Biochemist: The target is a bacterial HD domain-containing protein, with this sequence: MNIITDAMDFATQAHRGQKRKYTGEPYIVHPFAVAGLVRSVVEAEEAIAAAFLHDTVEDCGVPFIVLADRFGRFVADLVEMLTDPSRPEDGNRAMRKRIDLGHTTQACPVAKTIKLADLIDNTKSIVAFDPKFAAVYLEEKRRLLEVLREGDAGLWAIAKELAA

The starting minibinder is: DEAEKLLLALLRMIADFAYVIKYYIKIGGRPRAIKKIFKRFMSLAELFRKFILRRFDDDDDDDDDDFEKKFKKKKKKK

Backbone model:
């Protein structure tokens, strides 16, 4: 079994029973869509694995060491760069988003490419489902896009059009 | 149930990928570049196809593919 198929299986099991907040869809639709977007522009299998796994720490409580042991250090490092570090006690939404933006700014270009794919899939869902929240969401994502320019140029351009 | 959720994931993956292809066509992307993007995506979609089909197949025996056995029996009768 290759690393991509292992990541598919792990993510499917980790997200079992979870649903998307705004759409109510099975959560698993998101990591698979993100992985497909990343695969279209990246060759490295570790990047595709990280795309499948990118929410397993944040949403499923999977420890980073489990990812490192199972998928290697590079995959775990990519997921760490993609995992928002802020906690509820760090402040209000604006304060937490500033902390998370600083973390994303330091991410490597491969992680930024995965974040662009994440942004594309999330933006499509939120704009379609909750137009009132969309204005606040899109402003936050325009700020996020400014720190993601080192990611894939095509995905960046797509994300910018969706955020306009 | 899980297989159904994975089919929905496949549909979302295809829908998102359509944005990529439409963008590269819109900007006048070279046919070789578009072909490369498509081939990369299809390589993942093929792995996913196999992953989904395992979820539909409750029989773990490799020689219990009812579809192929049914076709083989039908051909022999003819």
């Amino acid at each position: 079994m290759n690393i991509i198929t292992d990541a598919m299986d792990f993510a499917t099991q980790a997200h079992r029973g979870q649903k998307r907040k705004y759409t109510g869809e099975p959560y698993i639709v998101h990591p698979f869509a993100v992985a497909g977007l990343v695969r279209s522009v990246v060759e490295a299998e570790e990047a595709i694995a990280a795309a499948f796994l990118h929410d397993t720490v944040e949403d499923c409580g999977v420890p980073f060491i489990v990812l490192a042991d199972r998928f290697g250090r590079f995959v775990a490092d990519l997921v760490e760069m993609l995992t928002d570090p802020s906690r509820p006690e760090d402040g209000n939404r604006a304060m937490r988003k500033r902390i998370d933006l600083g973390h994303t700014t330091q991410a490597c270009p491969v992680a930024k490419t995965i974040k662009l794919a994440d942004l594309i899939d999330n933006t499509k869902s939120i704009v379609a489902f909750d137009p009132k929240f969309a204005a606040v969401y899109l402003e936050e994502k325009r700020r996020l896009l400014e720190v993601l320019r080192e990611g894939d140029a095509g995905l960046w351009a797509i994300a910018k059009e969706l955020a306009a | 149930d899980e297989a159904e959720k994975l089919l929905l994931a496949l549909l979302r993956m295809i829908a998102d990928f359509a944005y990529v292809i439409k963008y590269y066509i819109k900007i006048g992307g070279r046919p070789r570049a578009i072909k490369k993007i498509f081939k990369r995506f299809m390589s993942l979609a093929e792995l996913f196809r196999k992953f989904i089909l395992r979820r539909f197949d409750d029989d773990d025996d490799d020689d219990d593919d009812d579809f192929e056995k049914k076709f083989k029996k039908k051909k022999k009768k003819k």

Structural biologist: All structures and binding outcomes here are predictions from a modeled interface, not measurements.

Biochemist: The first trial puts E2->V and A9->G into the binder. What happens?

Structural biologist: Predicted binding is far weaker. Originally, binder E2 forms a salt bridge with target R16, and A9 nestles against target V29 and F32. Glycine may both remove that packing and loosen the first helix, but the variant cannot be placed reliably, so its contacts are unknown.

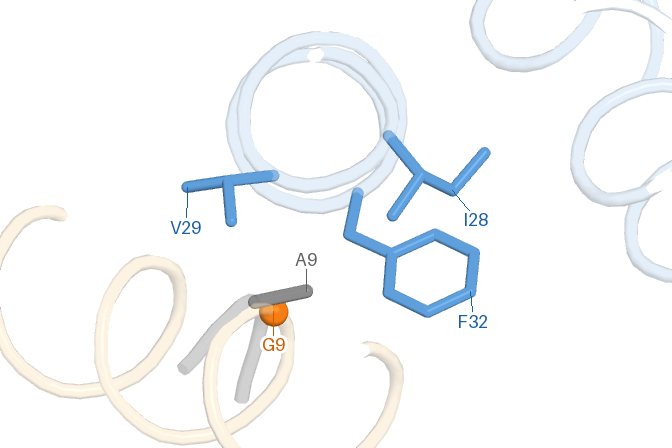
Binder A9->G near target I28, V29 and F32, with the old side chain gray, the new one orange and target residues blue. In every panel, a dashed line is a polar contact in that particular model; the text goes by what most predictions agree on, which may be fewer bonds.

Biochemist: What about V20->I with R40->K?

Structural biologist: The pair is predicted to weaken binding. Binder I20 reaches beyond target I158 to L37 and L155. Binder K40 keeps the salt bridge to target E43 but loses arginine's hydrogen bonds with R39 and S40, so preserving the charge preserves only part of the interaction.

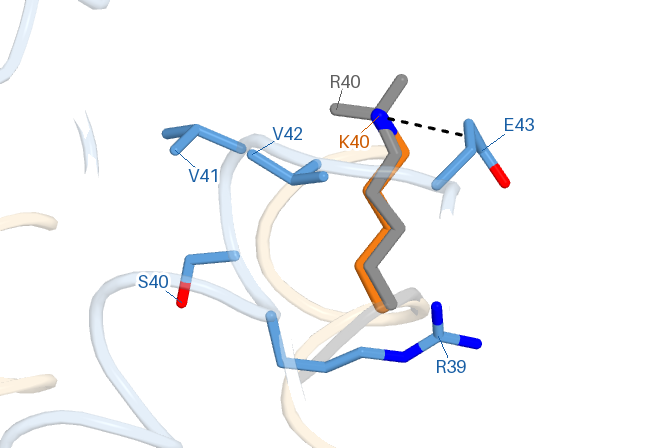
Binder R40->K beside target R39, S40 and E43.

Biochemist: And L8->Y with R12->K?

Structural biologist: That is a predicted loss. At binder position 8, tyrosine trades contact with target P26 for V29 and a hydrogen bond to E25. At 12, the shorter lysine still meets target V29 but gives up the salt bridges to E25 and D121, which may outweigh what tyrosine adds.

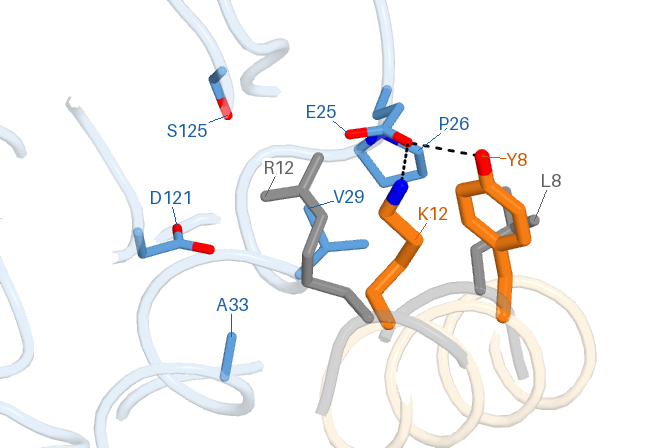
Binder R12->K and L8->Y among target E25, P26, V29 and D121.

Biochemist: How do E2->I and S43->A fare?

Structural biologist: They are computed to be unfavorable. Binder I2 still rests on target T12 but cannot pair with R16, and binder A43 lacks the hydroxyl that bonds to target R39. Binder D64 picks up a salt bridge to R16, apparently without making up the difference.

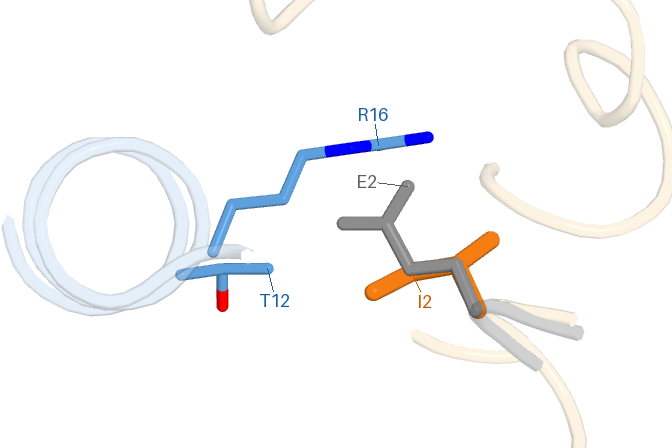
Binder E2->I with target T12 and R16.

Biochemist: What comes of K26->L and F51->H?

Structural biologist: A large predicted loss. The salt bridge from binder K26 to target E161 disappears. At binder position 51, histidine hydrogen-bonds to target D9 and touches T5, but leaves M8. The new polar bond seems a poor exchange for a charge pair and hydrophobic packing.

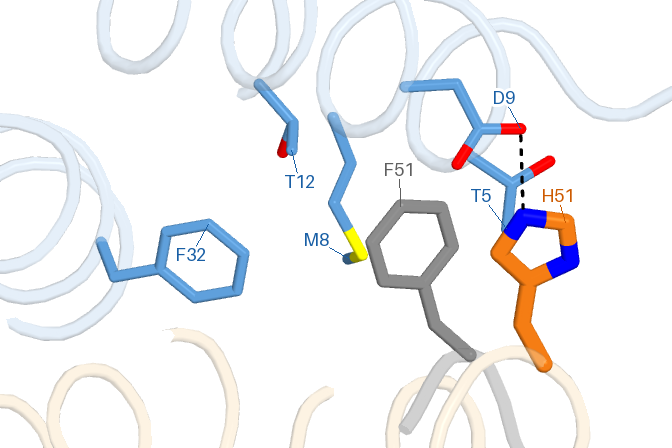
Binder F51->H near target T5, M8 and D9.

Biochemist: Suppose the substitutions are M13->K and F48->Y.

Structural biologist: They are predicted to destabilize the complex greatly, and no dependable binding arrangement emerges. Binder M13 ordinarily lies across target F32, A33 and G36, with binder F48 also against F32. Burying a charge on that nonpolar patch is a plausible cause, though tyrosine could contribute.

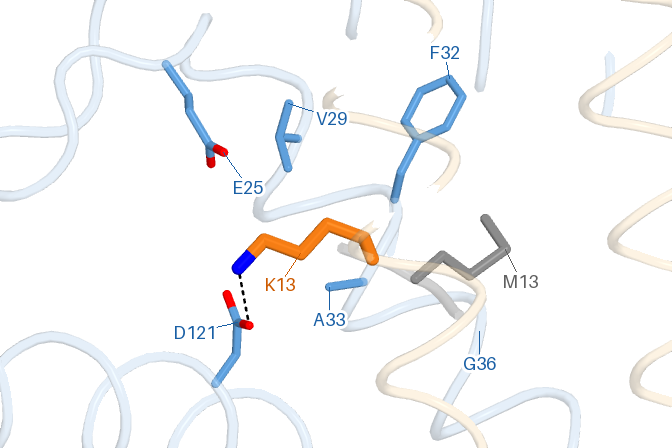
Binder M13->K by target F32, A33 and G36.

Biochemist: What do L6->A and Y19->D do?

Structural biologist: Predicted binding is much weaker, with the binder's placement left uncertain. In the working design, L6 covers target F32, while Y19 leans on target K124 and L162. Both replacements are smaller and aspartate is charged, so they probably strip away useful packing.

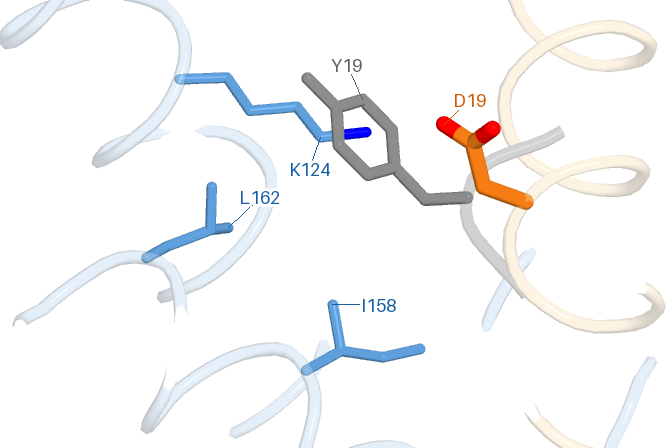
Binder Y19->D with target K124, I158 and L162.

Biochemist: And E2->L together with Y19->F?

Structural biologist: This is computed to be strongly unfavorable. Binder L2 keeps target T12 but loses the R16 salt bridge. Binder F19, lacking the hydroxyl, contacts target I158 and L162 rather than K124 and L162. These modest changes do not fully explain so large an effect.

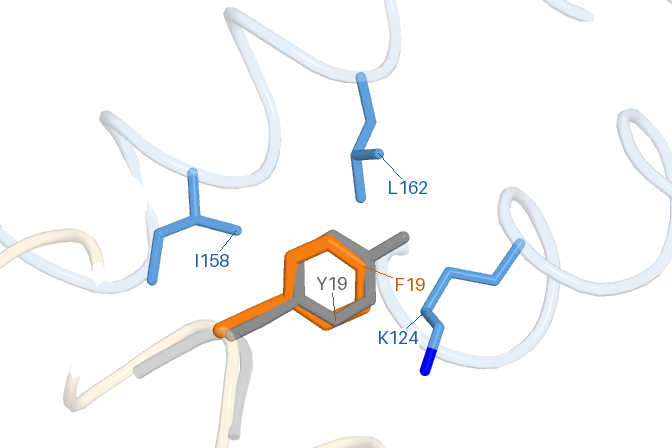
Binder Y19->F beside target K124, I158 and L162.

Biochemist: How about V20->L with L44->V?

Structural biologist: They are predicted to weaken binding sharply. Binder L44 fits among target A35, R39, I48 and F52, whereas the shorter valine reaches only R39, probably leaving a hollow. Binder position 20 also shifts from target I158 to L37, and binder F17 comes off target S40.

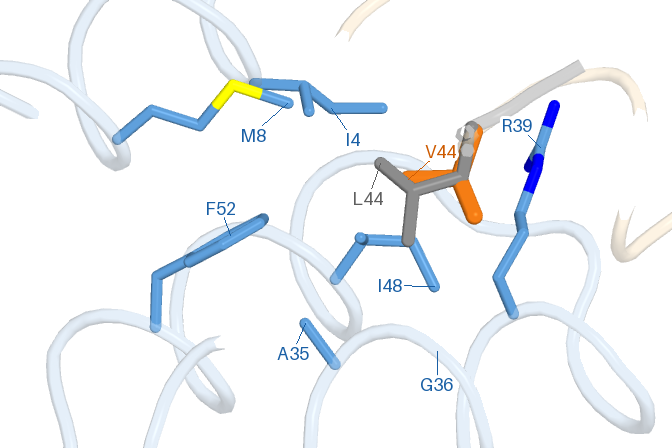
Binder L44->V among target A35, R39, I48 and F52.

Biochemist: What follows from R40->D and L44->R?

Structural biologist: The predicted loss is large, and the model is too uncertain to show new contacts. Judging from the old ones, binder D40 would face the like charge of target E43, while binder R44 would bring a positive charge beside target R39 and hydrophobic I48 and F52.

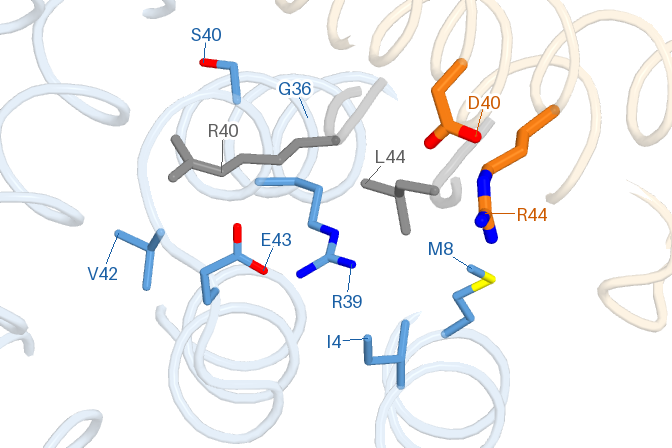
Binder L44->R and R40->D, laid onto the earlier design's pose, near target R39, S40 and E43.

Biochemist: What about Y24->L and F41->T?

Structural biologist: Predicted binding is far weaker, so the starting sequence remains the working design. Binder F41 lies over target G36, where the absence of a side chain leaves room for a ring. Threonine only grazes that surface and may leave it unfilled. Binder position 24 also loses its faint contact with target D152 and G154.

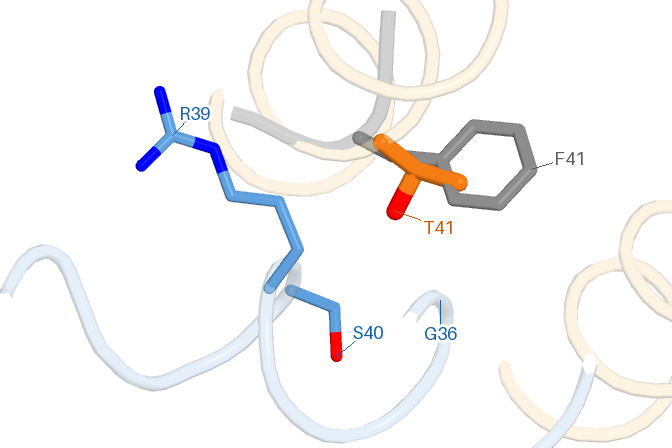
Binder F41->T near target G36, R39 and S40.

Biochemist: How do F48->S and K77->R fare?

Structural biologist: They are predicted to strengthen binding, and both enter the working design. Binder F48 presses against target F32, whereas serine just brushes M8 and F32, and binder L6 gains contact with target T12. Binder position 77, in a loop, has no lasting contact either way. Relief of crowding is possible, but the contacts offer no clear explanation.

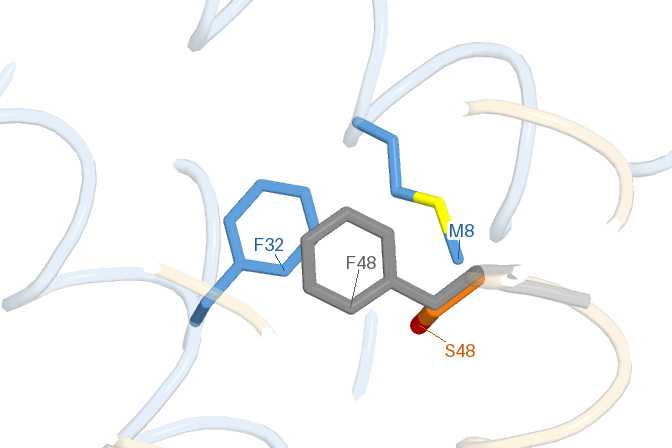
Binder F48->S with target M8 and F32.

Biochemist: On that background, what do V20->A and I37->H do?

Structural biologist: They give a predicted gain, and both are carried forward. Alanine largely withdraws from target L37 and I158, which valine touches, while binder Y24 settles onto target G154 and I158. The smaller residue may let its neighbors seat better. Binder H37 replaces isoleucine's packing against target S40 with a hydrogen bond to its backbone, as binder R40 loses its own bond there. Neither substitution can be credited alone.

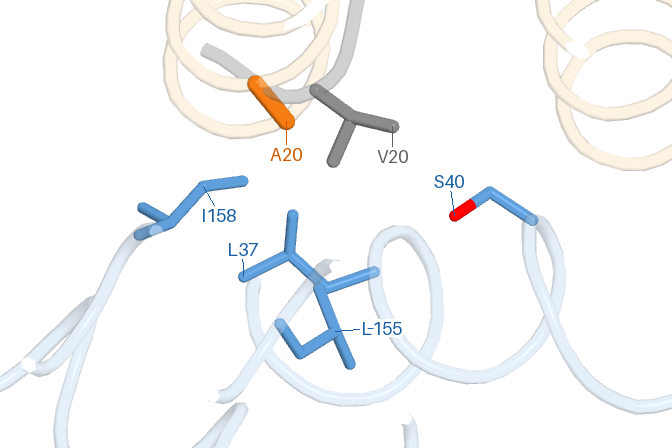
Binder V20->A near target L37, L155 and I158.

Biochemist: What happens with R12->K and I27->R?

Structural biologist: Predicted binding is essentially unchanged, and neither is kept. Binder K12 loses arginine's links to target E25 and S125 but retains V29 and, this time, the D121 salt bridge. That may be why it is tolerated better than alongside L8->Y, although the background also differs. Binder position 27 makes no consistent contact before or after.

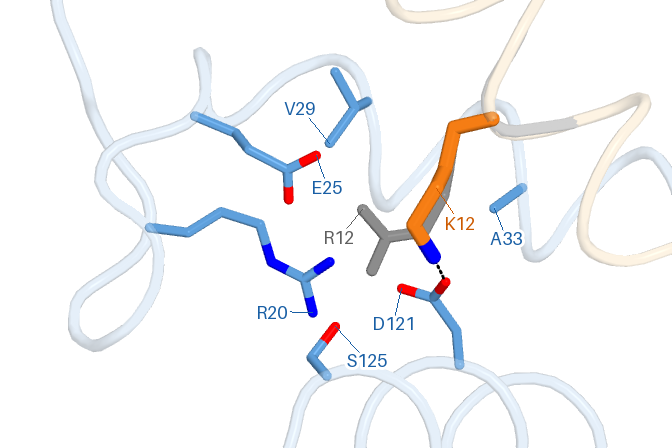
Binder R12->K among target E25, V29, D121 and S125.

Biochemist: And L6->A with A20->F?

Structural biologist: The pair is predicted to destabilize the complex severely and is dropped. Binder A6 no longer reaches target T12 or F32. Binder F20 contacts target L37, V41, L155 and I158, yet binder Y24 loses G154 and I158, as though the ring props the helix away. More contact at one position need not mean a better interface.

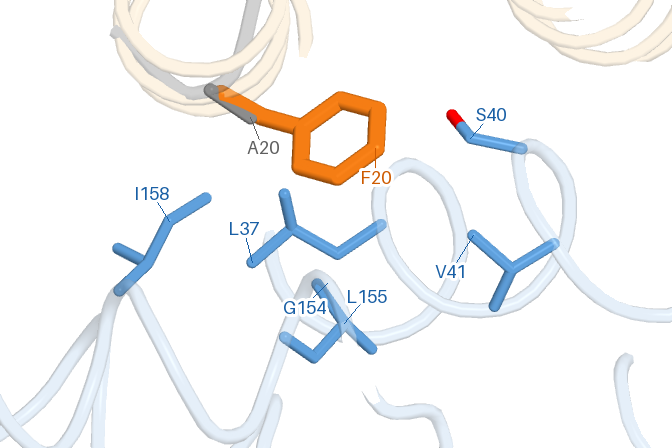
Binder A20->F among target L37, V41, L155 and I158.

Biochemist: Which design comes out best overall?

Structural biologist: The one carrying V20->A, I37->H, F48->S and K77->R, with a confidently modeled interface and predicted binding far stronger than at the start: DEAEKLLLALLRMIADFAYAIKYYIKIGGRPRAIKKHFKRFMSLAELSRKFILRRFDDDDDDDDDDFEKKFKKKKKRK

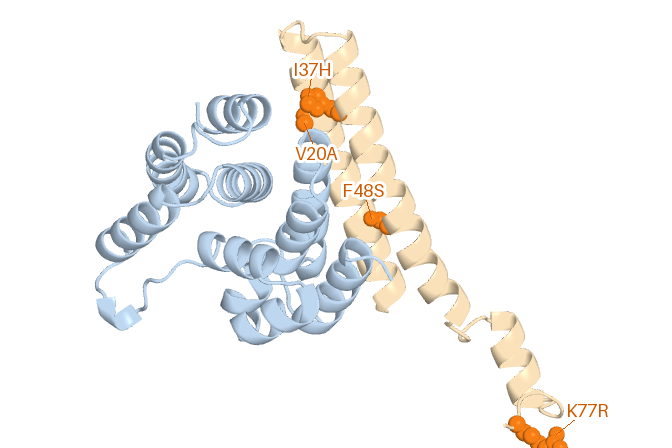
The whole final complex, with the target pale blue, the binder pale orange and side chains that differ from the start as orange spheres.

Biochemist: So what does this target want from a binder?

Structural biologist: Since substitutions come in pairs, each position's role is an inference. The predictions favor a nonpolar center, with binder L6, A9 and M13 around target F32, an aromatic F41 over target G36, and L44 reaching target I48 and F52. Binder Y19 and F51 extend that packing to target L162 and M8.

Around this center, they favor complementary charges: binder E2 with target R16, K26 with target E161, R40 with target E43, and arginine or possibly lysine at 12 with target D121. They also favor small side chains at binder positions 20 and 48, and a hydrogen-bonding one at 37 facing the backbone of target S40.

They disfavor shrinking the central packing residues, putting charge at binder positions 13 or 44, replacing the salt-bridging residues at 2 or 26 with hydrophobic ones, and adding bulk at 20.